The target was a VRR-NUC domain-containing protein from Rogunavirinae.

Target sequence: MVKVFHDKTSTDKAKEVVHQINSIAWVRHNHPEIFAFHVKNEGLKSIGTAMKDKQEGVIKGVSDILLIGPNGFAAIELKRAIKSDSKVSKEQKEFLEKVSETGGYAAICYGFEMFKLAIADYLSNSTNC

Starting minibinder sequence: EERYSFNSLLLMAGKLQDEAKTGEQYETAVRDIKALVFYHARGDREKLREVGRKVVREWRELQ

Predicted starting complex, target first:
């Protein structure tokens, strides 16, 4: 099941990249047992990319934050704190659903504060019933 | 021919992204990370194996 972390009262207008930077710095400082990647697509410009993009157009929706920790693989789609400031695409939802169906942790986090809650939740499931 | 778990392959690909020295190496690592997790999540063993071989080759070239 894809988990959703959202604070409906948030007024935080920070851009997604600010949340990404804070989230990666925070998890690395507070949870050294977790190996987290920020996978950035923006600004990728190579001369050969157009040819490869045509063939790799099927690979869509992969989350920006991927991690391996004590409870295995997790994928976290990190968005801006105010839900109406961003959109979760169909492909992003489908990817997260597939991660969950294969036993990974899958979450959508609206902002850095919600990312922290998701990490706490991920770690709390280590003994899984 | 060597067999690596999904977790090991993903760790290798993540380190390739961190250690990339050129834009092309960086973009290749990003694409490989995405392909690994995408095909793993879909259960596409054949495609996962193809990407895994590329990741291992690239990792060995940087060692």
């Amino acid at each position: 099941m894809v988990k959703v972390f959202h604070d409906k009262t948030s007024t935080d207008k920070a851009k997604e990249v600010v949340h990404q930077i804070n989230s990666i710095a925070w998890v690395r400082h507070n949870h050294p047992e977790i190996f987290a990647f920020h996978v950035k697509n923006e600004g990728l410009k190579s001369i050969g990319t157009a040819m490869k993009d045509k063939q790799e157009g099927v690979i869509k929706g992969v989350s920006d934050i991927l991690l391996i920790g004590p409870n295995g693989f997790a994928a976290i789609e990190l968005k801006r704190a105010i839900k109406s400031d961003s959109k979760v695409s169909k492909e992003q939802k489908e990817f997260l659903e597939k991660v969950s169906e294969t036993g990974g942790y899958a979450a959508i986090c609206y902002g850095f504060e919600m990312f922290k809650l998701a990490i706490a939740d991920y770690l709390s499931n280590s003994t899984n019933c | 021919e060597e067999r690596y778990s999904f977790n090991s392959l993903l760790l290798m690909a993540g380190k390739l992204q961190d250690e990339a020295k050129t834009g092309e190496q960086y973009e290749t690592a990003v694409r490989d990370i995405k392909a690994l997790v995408f095909y793993h999540a879909r259960g596409d063993r054949e495609k996962l194996r193809e990407v895994g071989r590329k990741v291992v080759r690239e990792w060995r070239e940087l060692q």

All structures and effects on binding described here were predicted, not measured, and may be mistaken.

Round 1 made the swaps E27V and A41Y in the binder's second helix and gave a poorer predicted binder than its parent, the starting design. A41 had rested against target K98 and V99, and tyrosine also reached target F73 and T102, but nearby binder V37 lost target L66. At position 27, valine kept target L44 and traded K45 for I47. The ring may have crowded its site, although either swap could have been responsible.

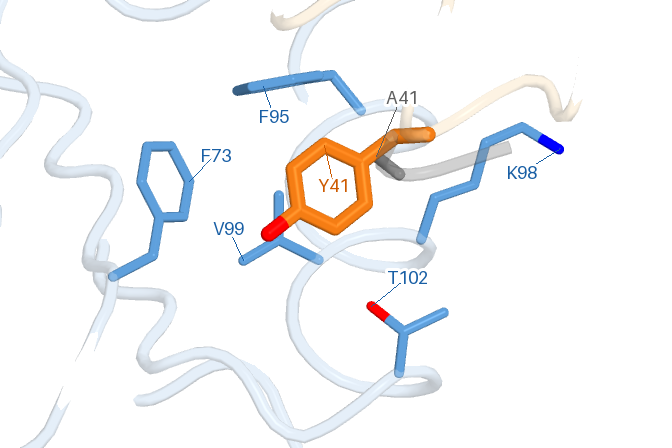
A41Y beside target F73, K98, V99 and T102, with the old side chain gray, the new one orange and target residues blue. Only one of the repeated predictions is pictured each time, with dashes for its possible hydrogen bonds; only those that persist from model to model count as bonds in the text.

Round 2 tried K34M and A41V, and predicted binding was about the same, so the parent stayed. Methionine could not replace the lysine's hydrogen bond to target N41, and it left target V39 for L44 and I59 while keeping V62. Valine at 41 touched only target V99. The whole binder shifted, suggesting that one packing arrangement had been exchanged for a comparable one.

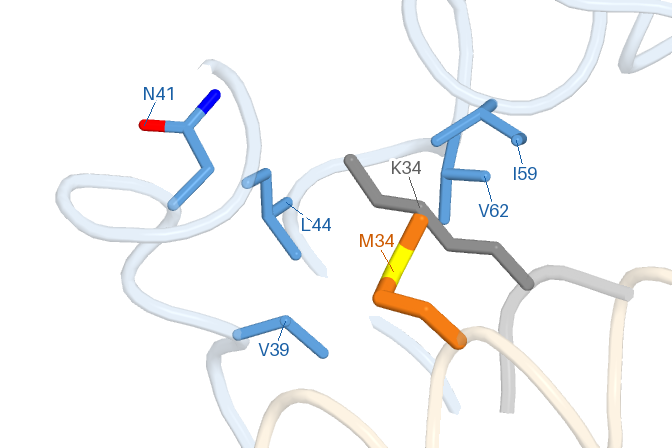
K34M among target V39, N41, L44, I59 and V62.

In round 3, the first-helix swaps N7H and L11Y produced a better predicted binder, which became the parent. Histidine kept the asparagine's contact with target I68 and added G72. Tyrosine stayed on target F35 but gave up I68, and binder I33 gained target F37. Rings with polar groups may suit this hydrophobic patch because they can cover it while still interacting with water. Neither swap was tested alone.

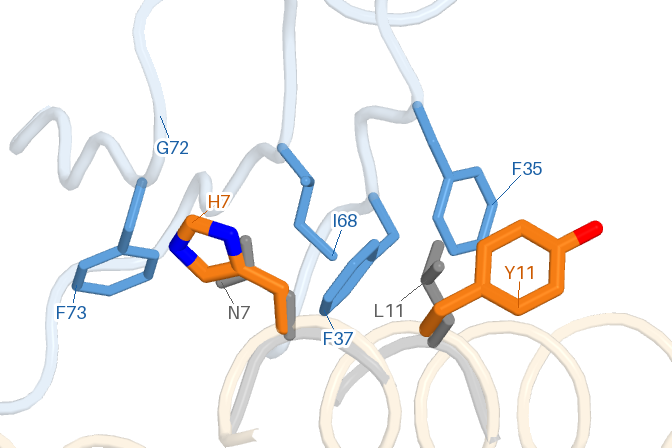
N7H and L11Y with target F35, F37, I68, G72 and F73.

Round 4 combined K15R with A35L, and the result was a far poorer predicted binder. Arginine lay on target F35 as lysine had. A35 had only grazed target I59, whereas leucine pressed against both Q55 and I59, and binder Y39 lost its own contact with the latter. The leucine may have displaced a useful neighbor, but the contacts did not explain so large a decline.

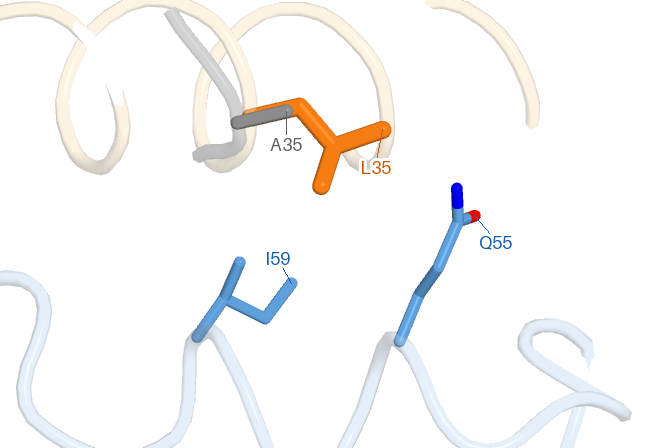
A35L next to target Q55 and I59.

K15V and Y39L, in round 5, also made a far poorer predicted binder. Valine scarcely reached target F35, where the lysine had lain, and leucine lost the tyrosine's contact with target I59. Binder V37 also came away from target V62 and L66. Both replacements were hydrophobic but shorter, so lost reach was a plausible cause.

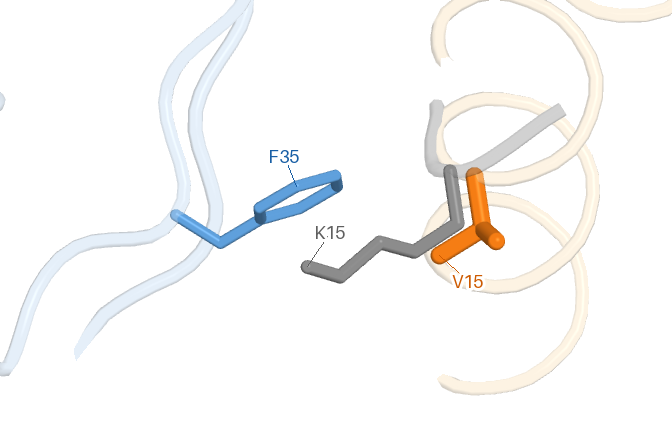
K15V beside target F35.

Round 6 introduced D18S and R31Y, giving neither a better nor a poorer predicted binder, and the parent was retained. Serine gave up the salt bridge to target R28. R31 had only brushed target T49 and E56, while tyrosine settled against Q55, E56 and I59. The gain may have offset the loss, or neither may have mattered much.

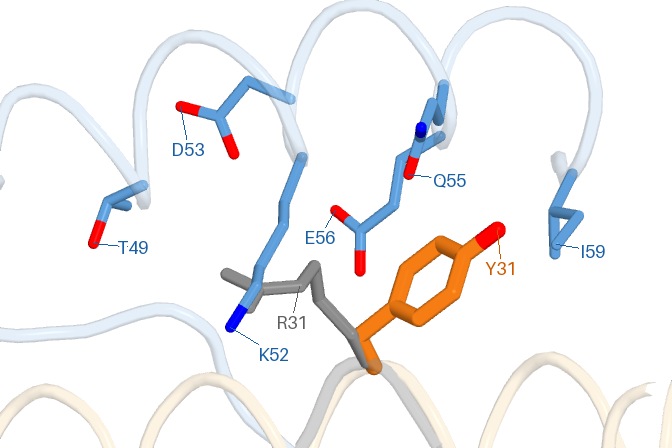
R31Y near target T49, Q55, E56 and I59.

With F6Y and F38L, round 7 yielded a far poorer predicted binder. In the parent, F6 had met target F73, and F38 had covered target I59 and V62. The variant could not be placed reliably on the target, so its contacts were unknown. Adding a hydroxyl at one hydrophobic contact or removing a ring from the other could have been the cause.

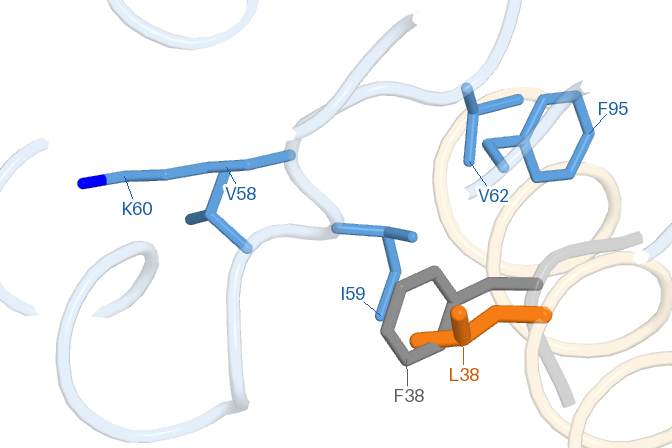
F38L with target V58, I59, V62 and F95.

Round 8 paired R31K with I33R and gave a much poorer predicted binder, again without a dependable bound structure. R31 had made only glancing contacts, and lysine preserved its charge. I33, however, had sat against target F37 and V39. Placing a charge among such nonpolar residues usually carries a high desolvation cost, which made I33R the likelier cause.

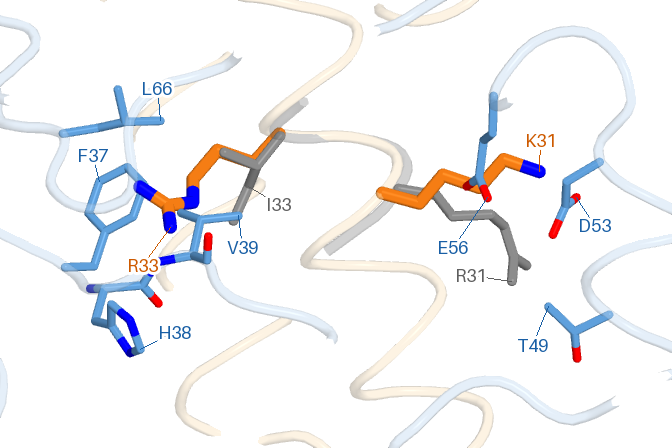
R31K and I33R, laid onto the parent's pose, near target F37, V39, T49 and E56.

The round 9 swaps, K34R and F38V, led to a far poorer predicted binder. Arginine kept target V39, reached I59 and formed a hydrogen bond to N41, while valine held only target I59. Both positions thus lost target V62, and binder V37, Y39 and A41 each lost a contact too. The hydrogen bond apparently could not make up for looser hydrophobic packing.

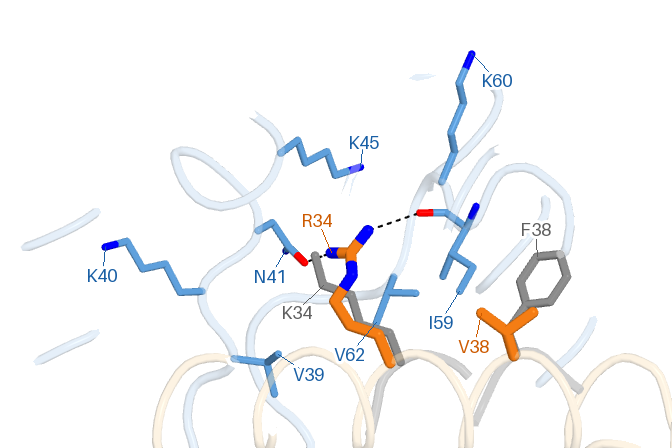
K34R and F38V among target V39, N41, I59 and V62.

Round 10 tested L10S and R42Y, and the variant was a poorer predicted binder. L10 had spanned target F37, I68 and F73, of which the small, polar serine kept only I68. Tyrosine at 42 lay more closely on target F95 and K98 than arginine had. Uncovering two target phenylalanines probably cost more than this new packing returned.

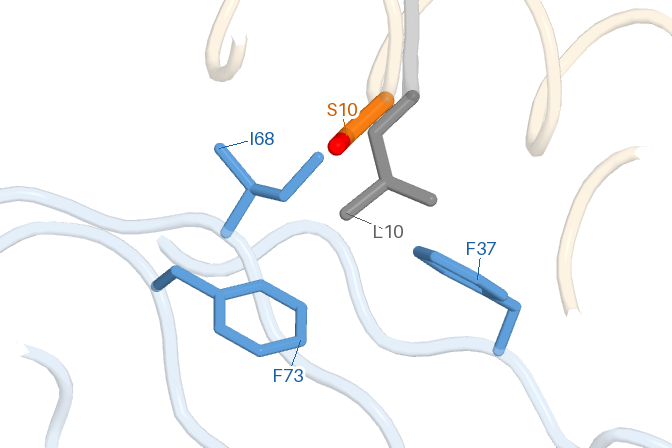
L10S facing target F37, I68 and F73.

In round 11, G14Y and F38I made a far poorer predicted binder. Tyrosine filled the space over target F35 and F37, but binder K15 lost target F35 and binder D18 lost its salt bridge to target R28. Isoleucine left target I59 and V62 for F95. Bulk at 14 may have pushed its neighbors away, and isoleucine, branched near the backbone like valine, may have fitted position 38 badly.

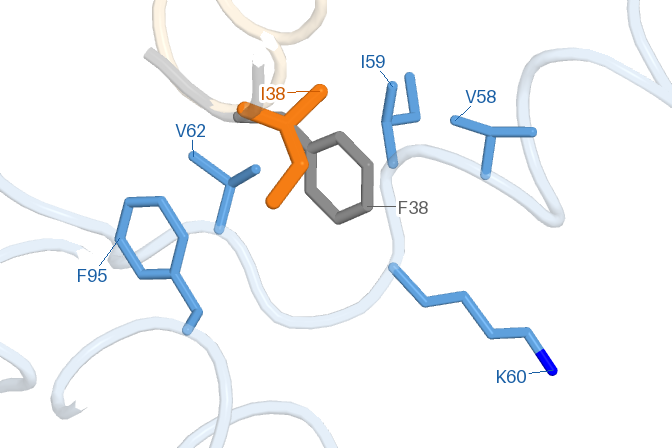
F38I beside target I59, V62 and F95.

Round 12 brought V37A and F38M, which left predicted binding about level and were not kept. Of the valine's target partners, V62, L66, F73 and F95, alanine retained only F95. Methionine held target V62 and exchanged I59 for F95, while binder K34 gained a hydrogen bond to the backbone of target V39. A long, flexible side chain seemed able to stand in for the ring.

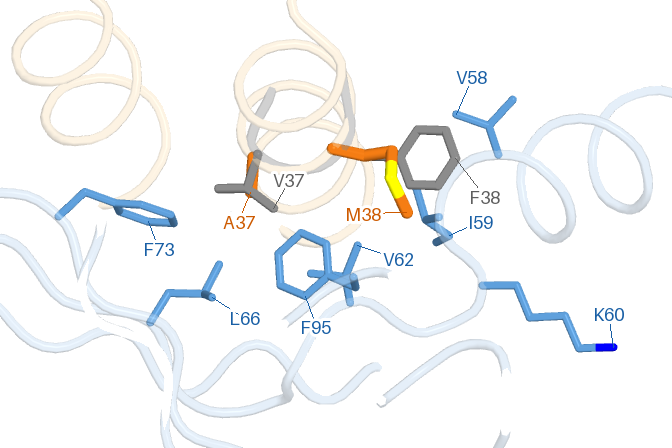
V37A and F38M with target I59, V62, L66, F73 and F95.

L10E and V30S followed in round 13, producing a far poorer predicted binder with no trustworthy placement on the target. V30 had made only light contact with target V39, but L10 had occupied the patch formed by target F37, I68 and F73. A carboxylate would be costly to bury there, an inference consistent with the result for serine in round 10.

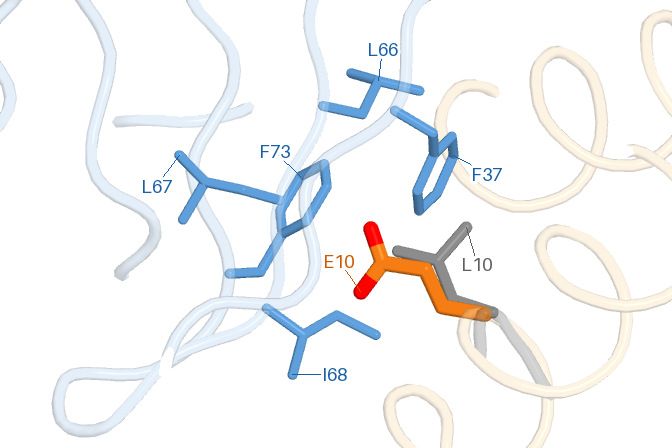
L10E, superimposed on the parent's pose, with target F37, I68 and F73.

Round 14 combined V37A with A41V. This was a better predicted binder and became the new parent. Alanine at 37 again kept only target F95, while valine at 41 added target F95 to K98 and V99. Binder V30 gained target V39 and K40, and binder R42 closed on target K98. Each swap had appeared with another partner without a gain. Since the two sat one helical turn apart, shrinking one while enlarging the other may have seated the helix better.

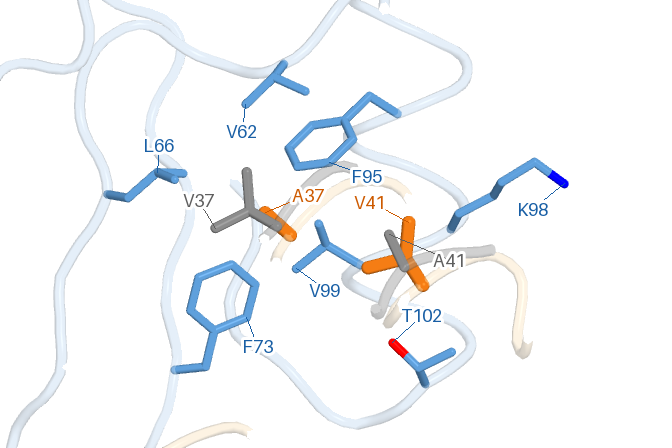
V37A and A41V among target V62, L66, F73, F95, K98 and V99.

Round 15 made F6A and D18M, and a poorer predicted binder resulted. Alanine could not reach target F73, and binder L10 lost target I68. Methionine exchanged the salt bridge with target R28 for contact with F35. Because that bridge had been lost without evident harm in round 6, removal of the F6 ring was the more likely cause.

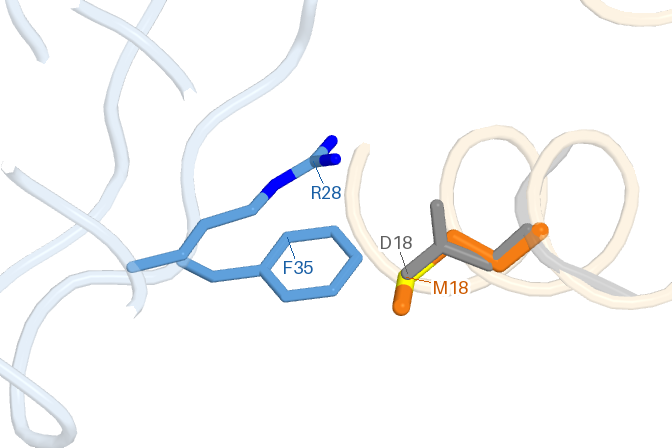
D18M near target R28 and F35.

E27W and F38Y, in round 16, gave a comparable predicted binder, so the parent stood. Where glutamate had only skimmed the surface, tryptophan lay on target K40, G43 and L44, although binder V30 lost target V39 and K40. Tyrosine kept target I59 but not V62. Position 38 appeared to tolerate another aromatic ring, and the added packing at 27 came with no net benefit.

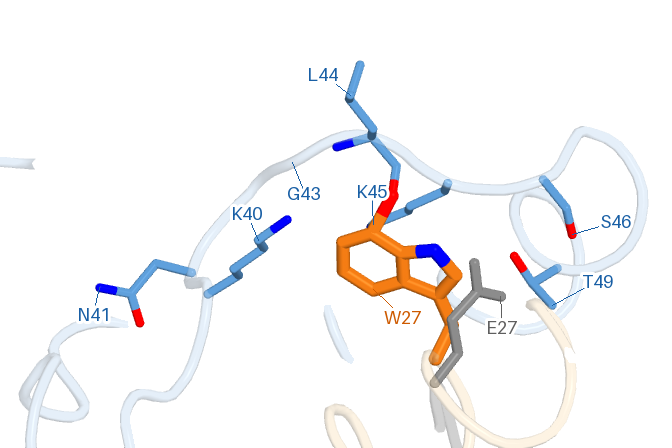
E27W alongside target K40, G43, L44 and K45.

Round 17 introduced H7W and G14F, making a much poorer predicted binder. Tryptophan leaned on target I68, which histidine touched only lightly in this parent, and phenylalanine met target F37. As in round 11, binder K15 lost target F35 and binder D18 lost target R28. The repetition suggested that a ring at 14 wedged this part of the helix away, though neither round isolated it.

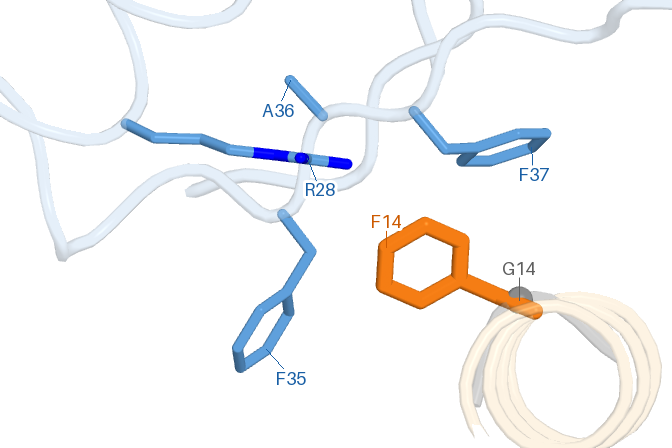
G14F with target R28, F35, A36 and F37.

In round 18, D18E and F38M made neither a better nor a poorer predicted binder and were set aside. Despite its matching charge, glutamate did not keep the salt bridge to target R28. Methionine left target I59 but touched V58, V62 and F95, and binder K34 gained a salt bridge to target D64. As in round 12, methionine seemed an adequate substitute.

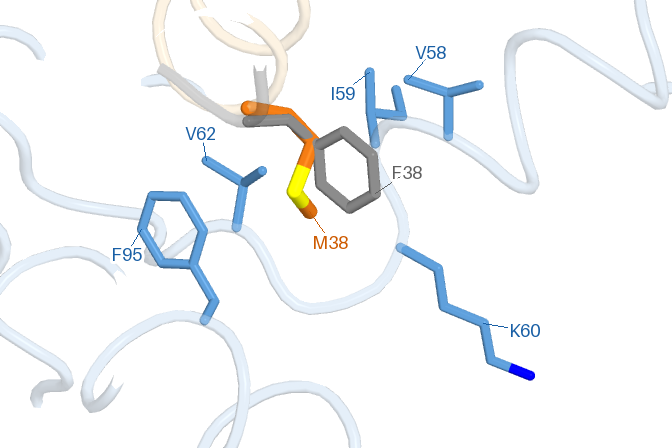
F38M among target V58, I59, V62 and F95.

Round 19 paired D18E with R31F, and predicted binding was again about unchanged, leaving the parent in place. Glutamate lost target R28 and only grazed F35. Phenylalanine kept the arginine's contact with target E56 and added Q55 and I59. This closely echoed round 6, in which a ring at 31 and a lost salt bridge also made little net difference.

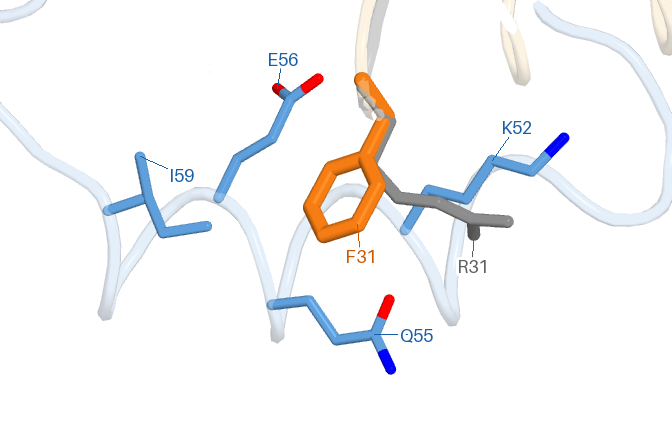
R31F beside target K52, Q55, E56 and I59.

The best design was the one from round 14. It carried N7H, L11Y, V37A and A41V, had a confidently modelled interface, and was a far better predicted binder than the start.

Final sequence: EERYSFHSLLYMAGKLQDEAKTGEQYETAVRDIKALAFYHVRGDREKLREVGRKVVREWRELQ

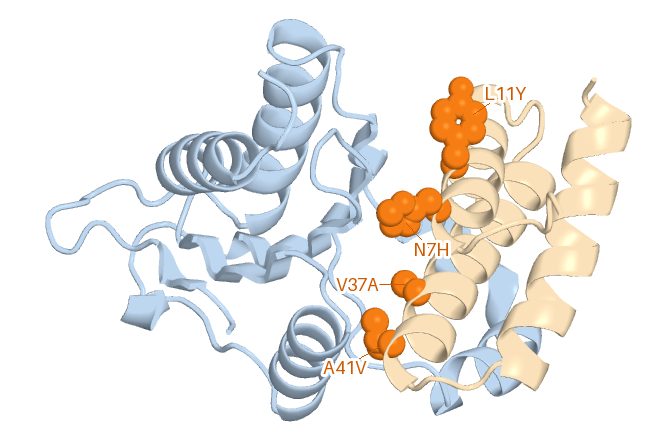
The final complex, with the target pale blue, the binder pale orange and the side chains that differ from the start as orange spheres.

Overall, the predictions favored a binder that covered the target's hydrophobic surface with side chains of well-matched size. On the first helix, that meant F6 against target F73, a nonpolar L10 on target F37, I68 and F73, and the pair H7 and Y11, with Y11 and K15 lying on target F35. On the second, they favored a hydrophobic I33 on target F37 and V39, K34 along target V39 and V62, and F38 and Y39 over target I59, with methionine or tyrosine tolerated at 38. A small A37 together with a moderately sized V41 suited the surface around target F95, K98 and V99. Binder position 31 accepted aromatic rings, and the salt bridge from binder D18 appeared dispensable.

The predictions disfavored designs with polar or charged residues at binder position 10, a charge at 33, a ring in place of G14, or leucine, valine or isoleucine at 38. Designs that replaced F6, K15 or Y39, or carried leucine at 35 or tyrosine at 41, were also poorer predicted binders. Since all swaps came in pairs, these preferences remained inferences, firmest where a pattern recurred, as at positions 10, 14 and 38.